Tuning a minibinder against the ParE toxin

The target is the ParE toxin of the parDE type II toxin-antitoxin system from Butyrivibrio, or possibly one domain of it.

Target sequence: MNNYCIIVTPQAEEQIRDIAYYIAVDLQEPGAAEVFVDELQEAFQTISSNPERQFLVEDEPWHSEGIRKIKVRNYMVYFWIDIENASVKIIGVCYSKRDLKRFLKGLSLE

Starting binder sequence: DKRERAFRTFRRRLFRALRLAEKIAKKLKNSPDGPKLEELVDPPVDRAFDAVFRLLQTSGDDEELDRYIKELESAFEKAEELLAEILEEVERR

Computed backbone of the complex, before any changes:
Amino acid sequence: MNNYCIIVTPQAEEQIRDIAYYIAVDLQEPGAAEVFVDELQEAFQTISSNPERQFLVEDEPWHSEGIRKIKVRNYMVYFWIDIENASVKIIGVCYSKRDLKRFLKGLSLE
Amino acid sequence: DKRERAFRTFRRRLFRALRLAEKIAKKLKNSPDGPKLEELVDPPVDRAFDAVFRLLQTSGDDEELDRYIKELESAFEKAEELLAEILEEVERR
Repeated sequence: MNNYCIIVTPQAEEQIRDIAYYIAVDLQEPGAAEVFVDELQEAFQTISSNPERQFLVEDEPWHSEGIRKIKVRNYMVYFWIDIENASVKIIGVCYSKRDLKRFLKGLSLE
Repeated sequence: DKRERAFRTFRRRLFRALRLAEKIAKKLKNSPDGPKLEELVDPPVDRAFDAVFRLLQTSGDDEELDRYIKELESAFEKAEELLAEILEEVERR
């Protein structure tokens, strides 16, 4: 079974940190923040083993650029497959009910 | 496996660190010293998250992982001590 290495971009790390901190501290739901982190890890394992089975973002230019998504409860995880290096870059994580098109415009592969 | 067990351990410790940060934030909400003391919370919280992020990534071999876990344990211990000290200082005020 081919597993892709998961690489998390600095932007995505900041977004994950901000979400977990918001849930735990601002919403006073540290148990829910723990669940968020657990489910994110499970999603990364799914992406690592079968990244091409996840849907492409429908809107352009992200569809043509190969940006893929997976939904994790109330969150969207955006990633890009680096086939040459057998790795996946996790490039964005956000709350699924926000303006996703605006969020997508801010994504970076770096 | 070893990475999964380490992740569960550090996830639990991250959870405790975030509870300390939450208590500190509540006590600082209307304090005139709030912004200054809040700066002290950012480094230990960042260290705790860095530990978990490194375990969320799936690259690296088992020997690298052993060194990594030891580094993460040390960094987490320092972060927990610092947050506890900040909370004590905030509670004295």

All structures and binding effects here are computed rather than measured, so they could be mistaken.

Q: Does the R11K mutant hold on to the target more tightly than the starting design?

A: Seemingly yes; it is predicted to bind better and becomes the running best. On the binder's first helix, Lys11 keeps the salt bridges that arginine makes to the target's Glu34 and Asp38 and adds packing against Val37. Binder Leu18 also meets target Tyr21. The slimmer lysine may fit this acidic patch more easily.

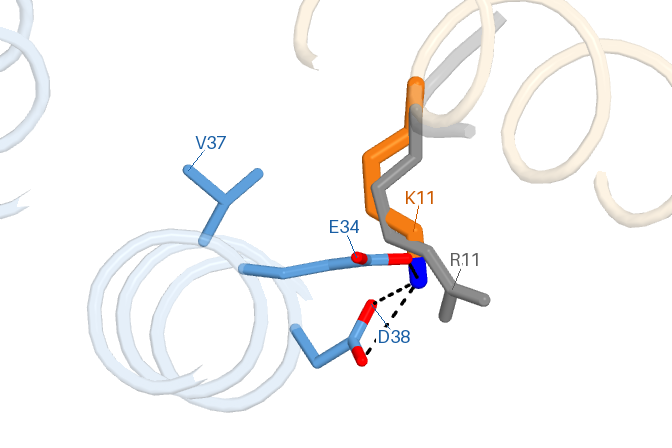
R11K beside target Glu34, Val37 and Asp38, with the old side chain gray, the new one orange and target residues blue. Each close-up shows one of several predicted models, with close polar atoms joined by dashes; a bond that most other predictions lack is treated as absent in the text.

Q: Does the K11M replacement tend to improve or spoil binding?

A: It is predicted to spoil it badly. Methionine is about as long as lysine but cannot form salt bridges with target Glu34 and Asp38. The mutant finds no reliable placement, so blaming the missing charge is an inference.

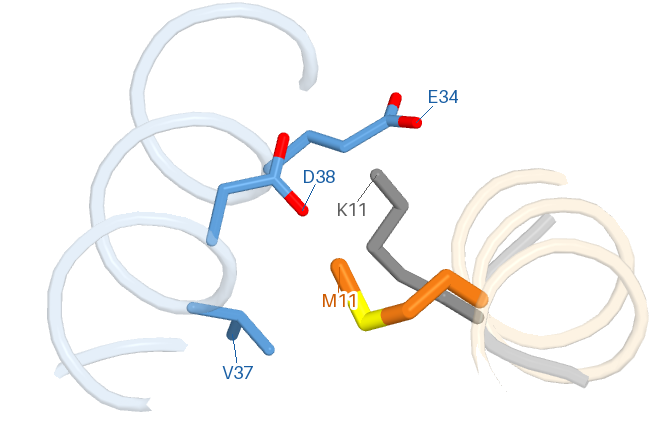
K11M laid onto the earlier pose, near target Glu34, Val37 and Asp38.

Q: Is K11M together with D50Y predicted to improve on the running best?

A: No, it is a large step backward, with no dependable bound structure. D50Y removes a negative charge on the binder's second helix that lies near target Glu13, but any relief from repulsion fails to rescue a mutant that also lacks Lys11.

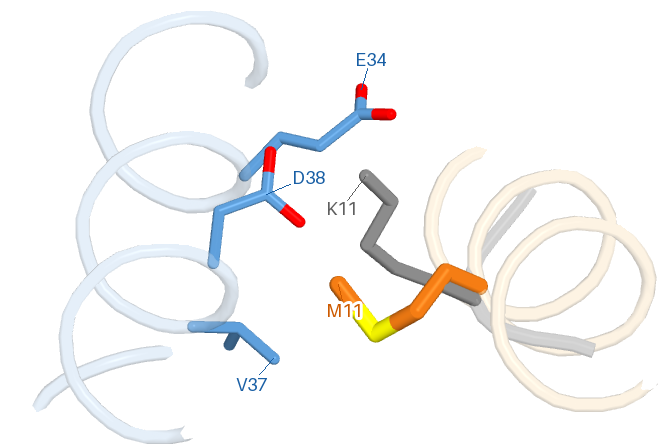
K11M from the double mutant, laid onto the earlier pose by target Glu34, Val37 and Asp38.

Q: Is F49I with F53W something I'd regret ordering?

A: Probably; predicted binding gets far worse. In the running best, binder Phe49 rests on target Arg17 and Ala20, and binder Phe53 on Glu13, Ile16 and Arg17. Trading one ring for a branched side chain and enlarging the other may disrupt that fit, but the mutant's position is too uncertain to tell, and neither replacement can be singled out.

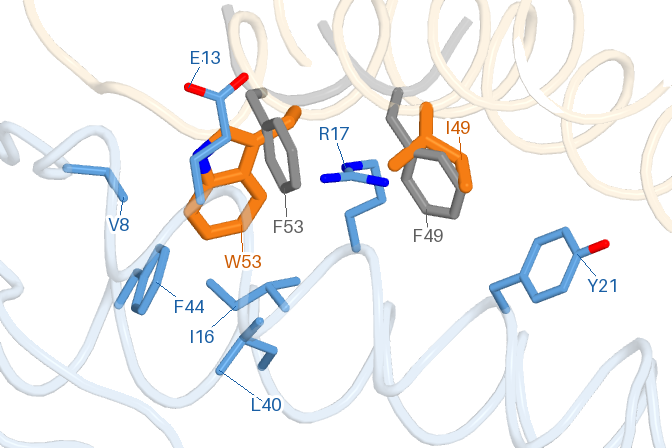
F49I and F53W, with target residues including Glu13, Ile16, Arg17 and Tyr21.

Q: Would Q57L tighten or loosen the grip on the target?

A: Loosen it greatly, by prediction. Gln57, on the binder's second helix, touches target Ile7 and Val8 and hydrogen-bonds to the Val8 backbone. Leucine lies against Val8 and Glu13 without that bond, and the binder shifts. Despite some new contacts, its Lys11 stops packing against target Asp38, and its Leu18 leaves Tyr21 and Ala24.

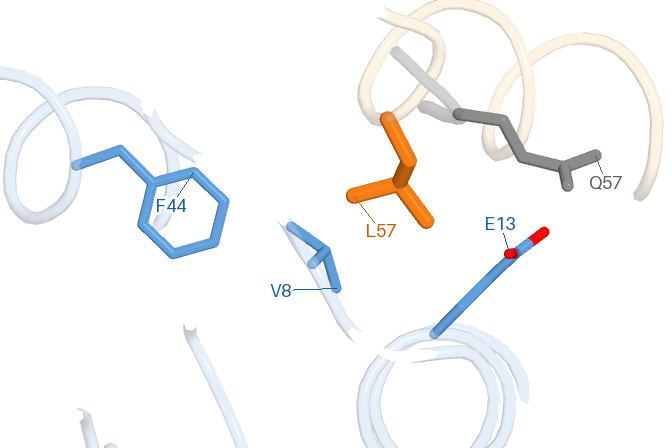
Q57L near target Val8, Glu13 and Phe44, with the old binder laid onto the new pose.

Q: Does binding rise after Q57S?

A: Yes, predicted binding rises, and Q57S joins R11K in the running best. Serine touches target Glu13 and also gives up the bond to Val8, so losing that bond cannot alone explain the leucine result. A small polar side chain may simply be easier to accommodate here.

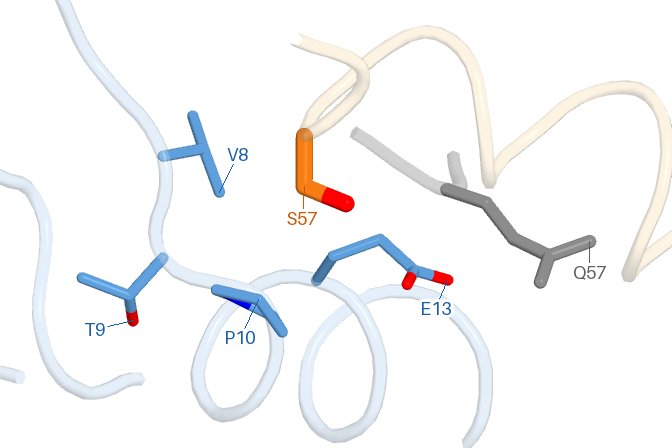
Q57S near target Val8, Thr9, Pro10 and Glu13, with the old binder laid onto the new pose.

Q: Does the mutant with K11N and V45F hold on more tightly?

A: Seemingly not; its modelled grip loosens. Binder Asn11 hydrogen-bonds to target Asp38 and the Glu34 backbone in place of two salt bridges. Binder Val45 only grazes target Tyr21, and phenylalanine there finds no lasting contact. The lost charge is a plausible cause, though the two replacements are not separated.

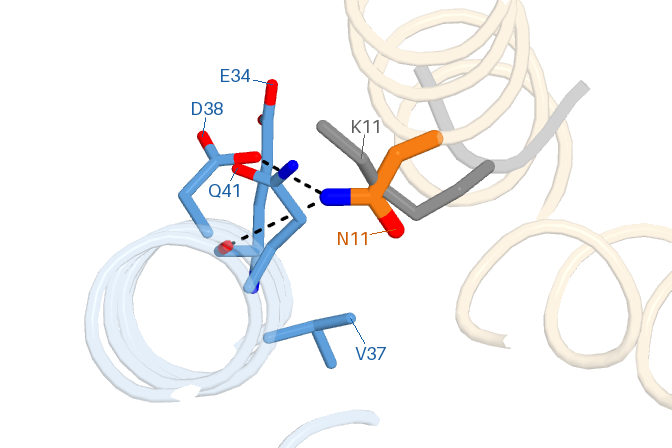
K11N with target Glu34, Val37, Asp38 and Gln41.

Q: Does K11R tend to improve or spoil binding now?

A: It is predicted to spoil it severely. Arginine keeps both salt bridges but leans on target Asp38 instead of Glu34 and Val37, and binder Phe7 loses Val37 too. As in the first comparison of these side chains, shape appears to matter alongside charge.

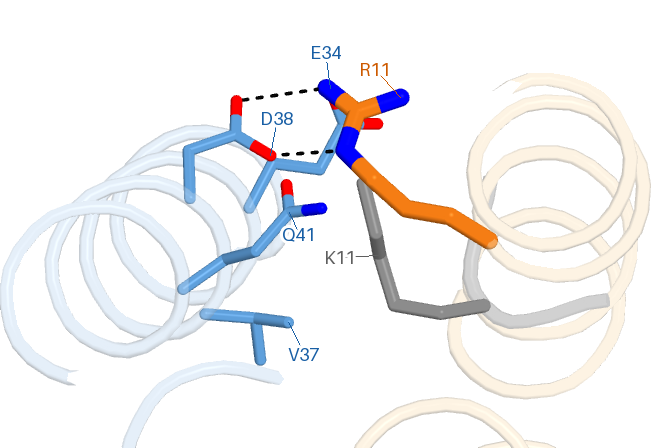
K11R with target Glu34, Val37, Asp38 and Gln41.

Q: Is L18Y predicted to be an improvement on the running best?

A: No, it is roughly equal, and leucine stays. Binder Leu18 only brushes target Ala24 and Pro30, whereas tyrosine settles against Val25 and Pro30, and binder Leu37 reaches target Gln28. The contacts do not explain why this extra packing brings no gain.

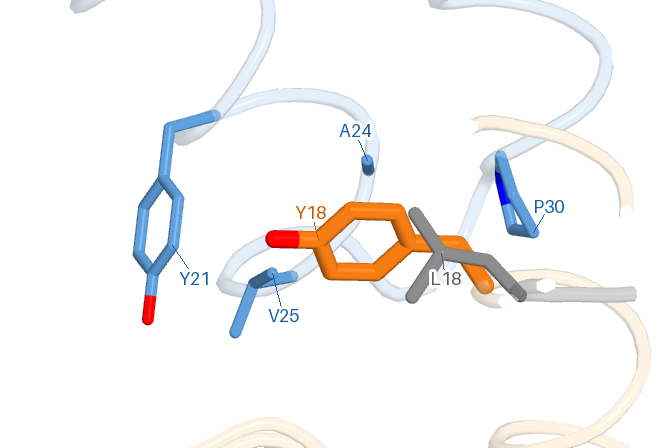
L18Y with target Tyr21, Ala24, Val25 and Pro30.

Q: Would I regret ordering F49R?

A: Probably; computed binding gets worse. Binder Phe49 covers target Arg17, Ala20 and Tyr21. Arginine still touches Arg17 and Tyr21, but it loses Ala20 and brings a positive charge close to that of Arg17. A neutral ring can lie along an arginine without such repulsion, which likely suits this spot.

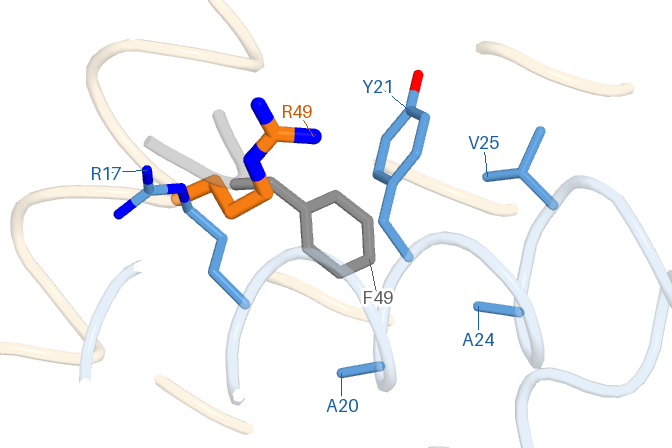
F49R with target residues including Arg17, Ala20 and Tyr21.

Q: Would F15V tighten or loosen the grip?

A: Neither, likely; the prediction is about the same, and phenylalanine stays. On the binder's first helix, Phe15 spans target Pro30, Ala33, Glu34 and Val37, while valine reaches only Glu34. A smaller hydrophobic residue seems sufficient, which the contacts alone would not suggest.

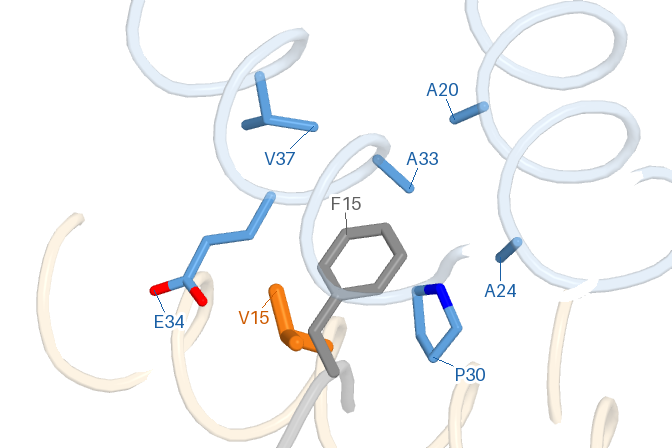
F15V with target residues including Pro30, Ala33, Glu34 and Val37.

Q: Does binding rise after K11F?

A: No, predicted binding falls steeply, and no trustworthy bound arrangement emerges. Phenylalanine might suit target Val37, but its bulky, uncharged ring cannot replace lysine's salt bridges to Glu34 and Asp38. As with methionine, a nonpolar side chain seems mismatched here.

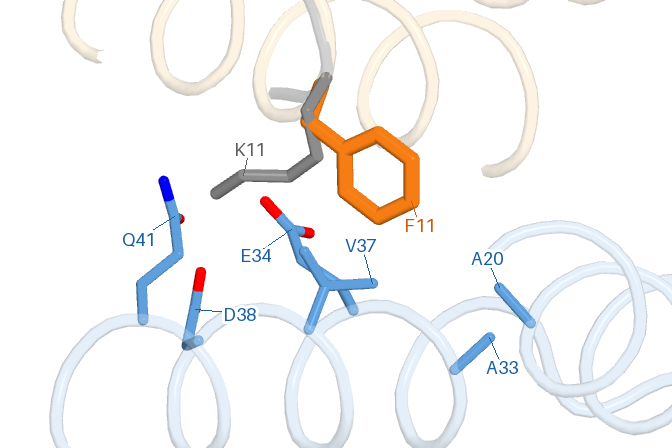
K11F laid onto the earlier pose, with target residues including Glu34, Val37 and Asp38.

Q: Does the F7A mutant hold on to the target more tightly?

A: Seemingly not; its predicted grip loosens sharply. Binder Phe7 lies against target Val37 and Gln41, whereas alanine makes no persistent contact. Binder Lys11 gains a hydrogen bond to Gln41 but loses its salt bridge to Glu34, and binder Phe15 leaves target Ala33. The ring may help seat the whole first helix.

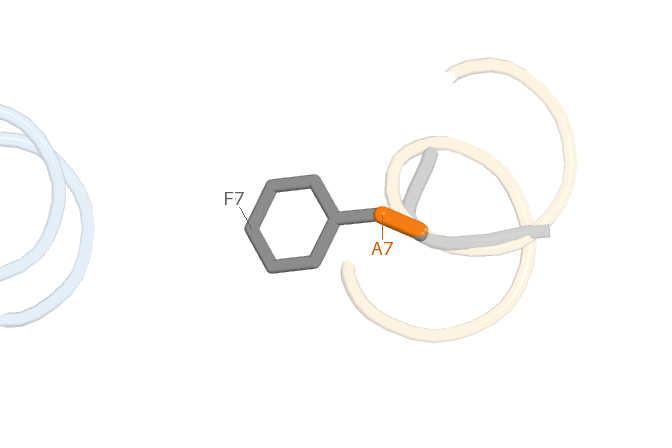
F7A with the old binder laid onto the new pose and no target residue close enough to draw.

Q: Do F15K and L56F together tend to improve or spoil binding?

A: They are predicted to spoil it badly. Binder Lys15 forms a salt bridge with target Glu34 but lacks the ring's contacts with Ala33 and Val37. Binder position 56 moves from target Glu13 and Ile16 to Gln41 and Phe44. The binder shifts, breaking the salt bridges from its Lys11 to Glu34 and its Asp50 to Arg17. Either replacement, or both, could be responsible.

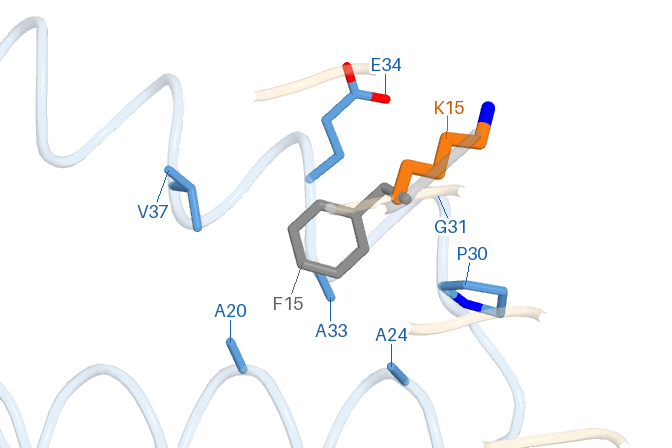
F15K with target residues including Pro30, Gly31, Glu34 and Val37.

Q: Is F53Y predicted to improve on the running best?

A: No, it is a long step backward. Binder Phe53 nestles among target Ile16, Arg17, Ala20 and Val37, while tyrosine touches only Glu13. Binder Lys11 also loses Val37. Burying a hydroxyl without a hydrogen-bond partner is costly, which may keep tyrosine out of this largely nonpolar site.

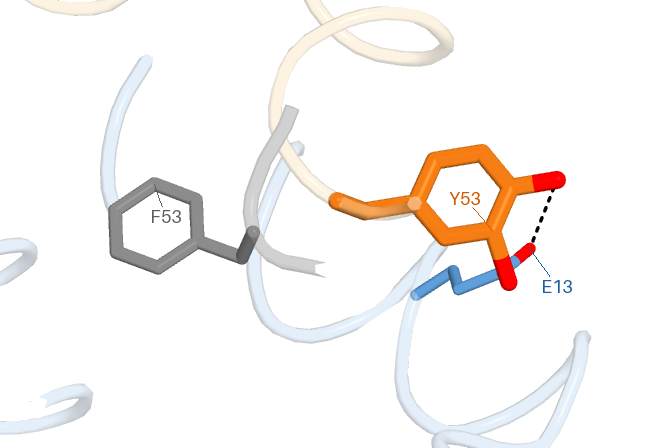
F53Y beside target Glu13, with the old binder laid onto the new pose.

Q: Is K11H something I'd regret ordering?

A: Probably; binding is expected to get worse. Histidine touches target Glu34, Val37 and Asp38 and hydrogen-bonds to the Glu34 backbone, but forms no salt bridge. Binder Phe15 also trades target Ala33 and Val37 for Gly31. A polar, mostly neutral ring seems only a partial substitute for lysine.

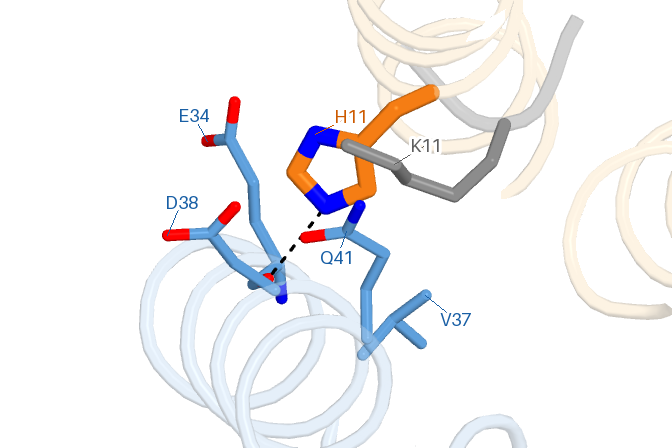
K11H with target Glu34, Val37, Asp38 and Gln41.

Q: Would E22Y with P44A tighten or loosen the grip?

A: Tighten it, by prediction, and both replacements enter the running best. Binder Glu22 only skims target Gln28 and Pro30, while tyrosine rests against both and hydrogen-bonds to the Ala24 backbone. Binder Leu18 also closes onto Pro30. Binder position 44 has no stable target contact either way, though alanine generally suits a helix better than proline. The contacts point toward tyrosine, but neither replacement is tested alone.

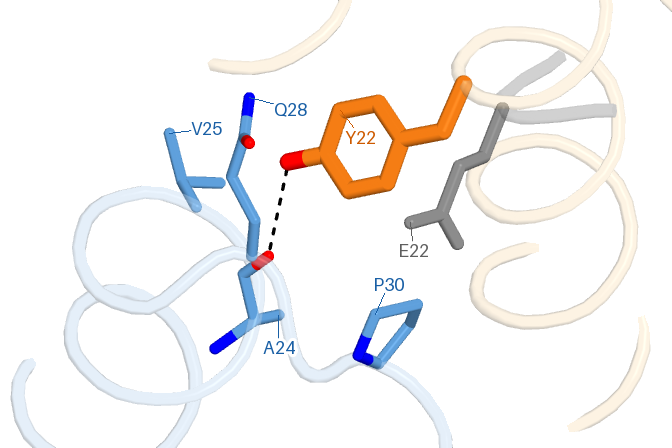
E22Y with target Ala24, Val25, Gln28 and Pro30.

Q: Does binding rise after Y22A and F53E?

A: No, computed binding falls a long way, and the binder shifts. Its Ala22 makes a backbone hydrogen bond to target Gln28 but loses the tyrosine's packing. Its Glu53 leaves the site around target Ile16 and Ala20 and sits near the like charge of Glu13. Both lost rings may contribute, in unknown shares.

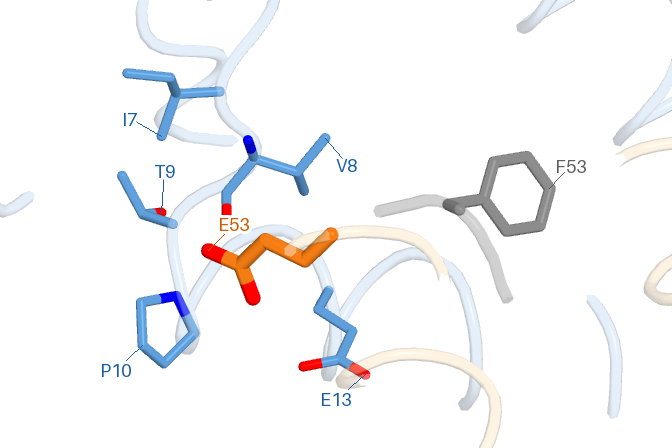
F53E near target Val8, Pro10 and Glu13, with the old binder laid onto the new pose.

Q: Does a mutant with F15K alone hold on more tightly?

A: Seemingly not; its predicted grip is far looser, with no convincing placement on the target. Binder Phe15 now covers target Ala24, Pro30, Ala33, Glu34 and Val37. Since valine is tolerated in an earlier design, the trouble is more likely a charge on this mostly nonpolar patch than the loss of the ring.

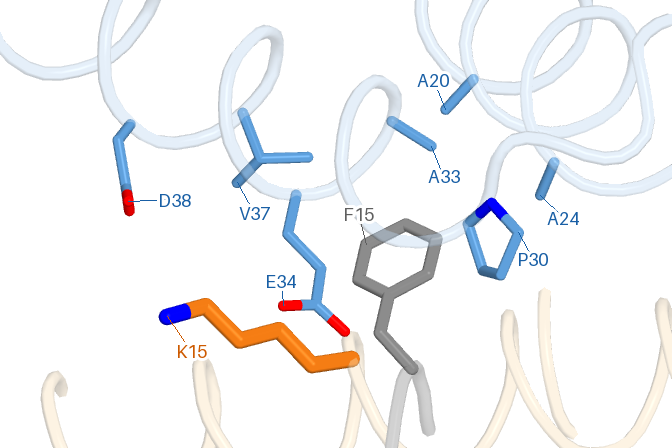
F15K with target residues including Ala24, Pro30, Ala33, Glu34 and Val37.

The overall best design carries R11K, E22Y, P44A and Q57S. It is predicted to bind far better than the starting design, with a confidently modelled interface.

Final binder sequence: DKRERAFRTFKRRLFRALRLAYKIAKKLKNSPDGPKLEELVDPAVDRAFDAVFRLLSTSGDDEELDRYIKELESAFEKAEELLAEILEEVERR

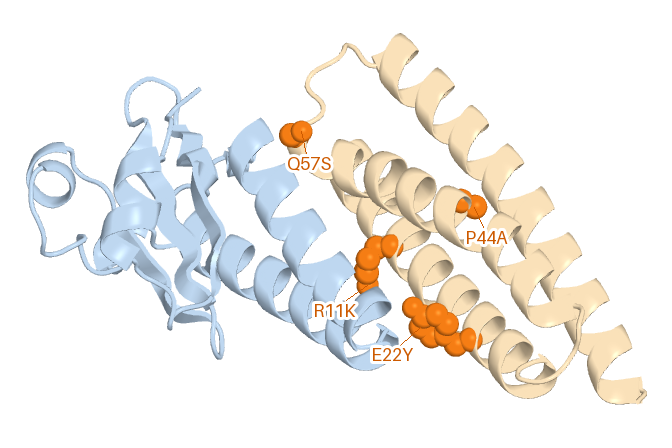
The whole final complex, with the target pale blue, the binder pale orange and side chains that differ from the start as orange spheres.

The predictions favor two binder helices that present a hydrophobic face flanked by matching charges. On the first helix, they favor Phe7 against target Val37 and Gln41, and Lys11 bridging target Glu34 and Asp38. Binder position 15 suits a hydrophobic residue, either phenylalanine or valine, and position 18 accepts leucine or tyrosine. Binder Tyr22, favored in company with Ala44, reaches target Gln28, Pro30 and the Ala24 backbone.

On the second helix, they favor Phe49 over target Arg17, Ala20 and Tyr21, Phe53 among target Ile16, Arg17, Ala20 and Val37, and a small polar Ser57 beside target Glu13. Binder Asp50 pairs with target Arg17 and binder Leu56 adds packing, though neither is varied alone.

The predictions disfavor swapping the binder's Lys11 for a neutral residue or even arginine, trimming Phe7 to alanine, placing a positive charge at 15 or 49, adding a hydroxyl to Phe53, and putting leucine at 57.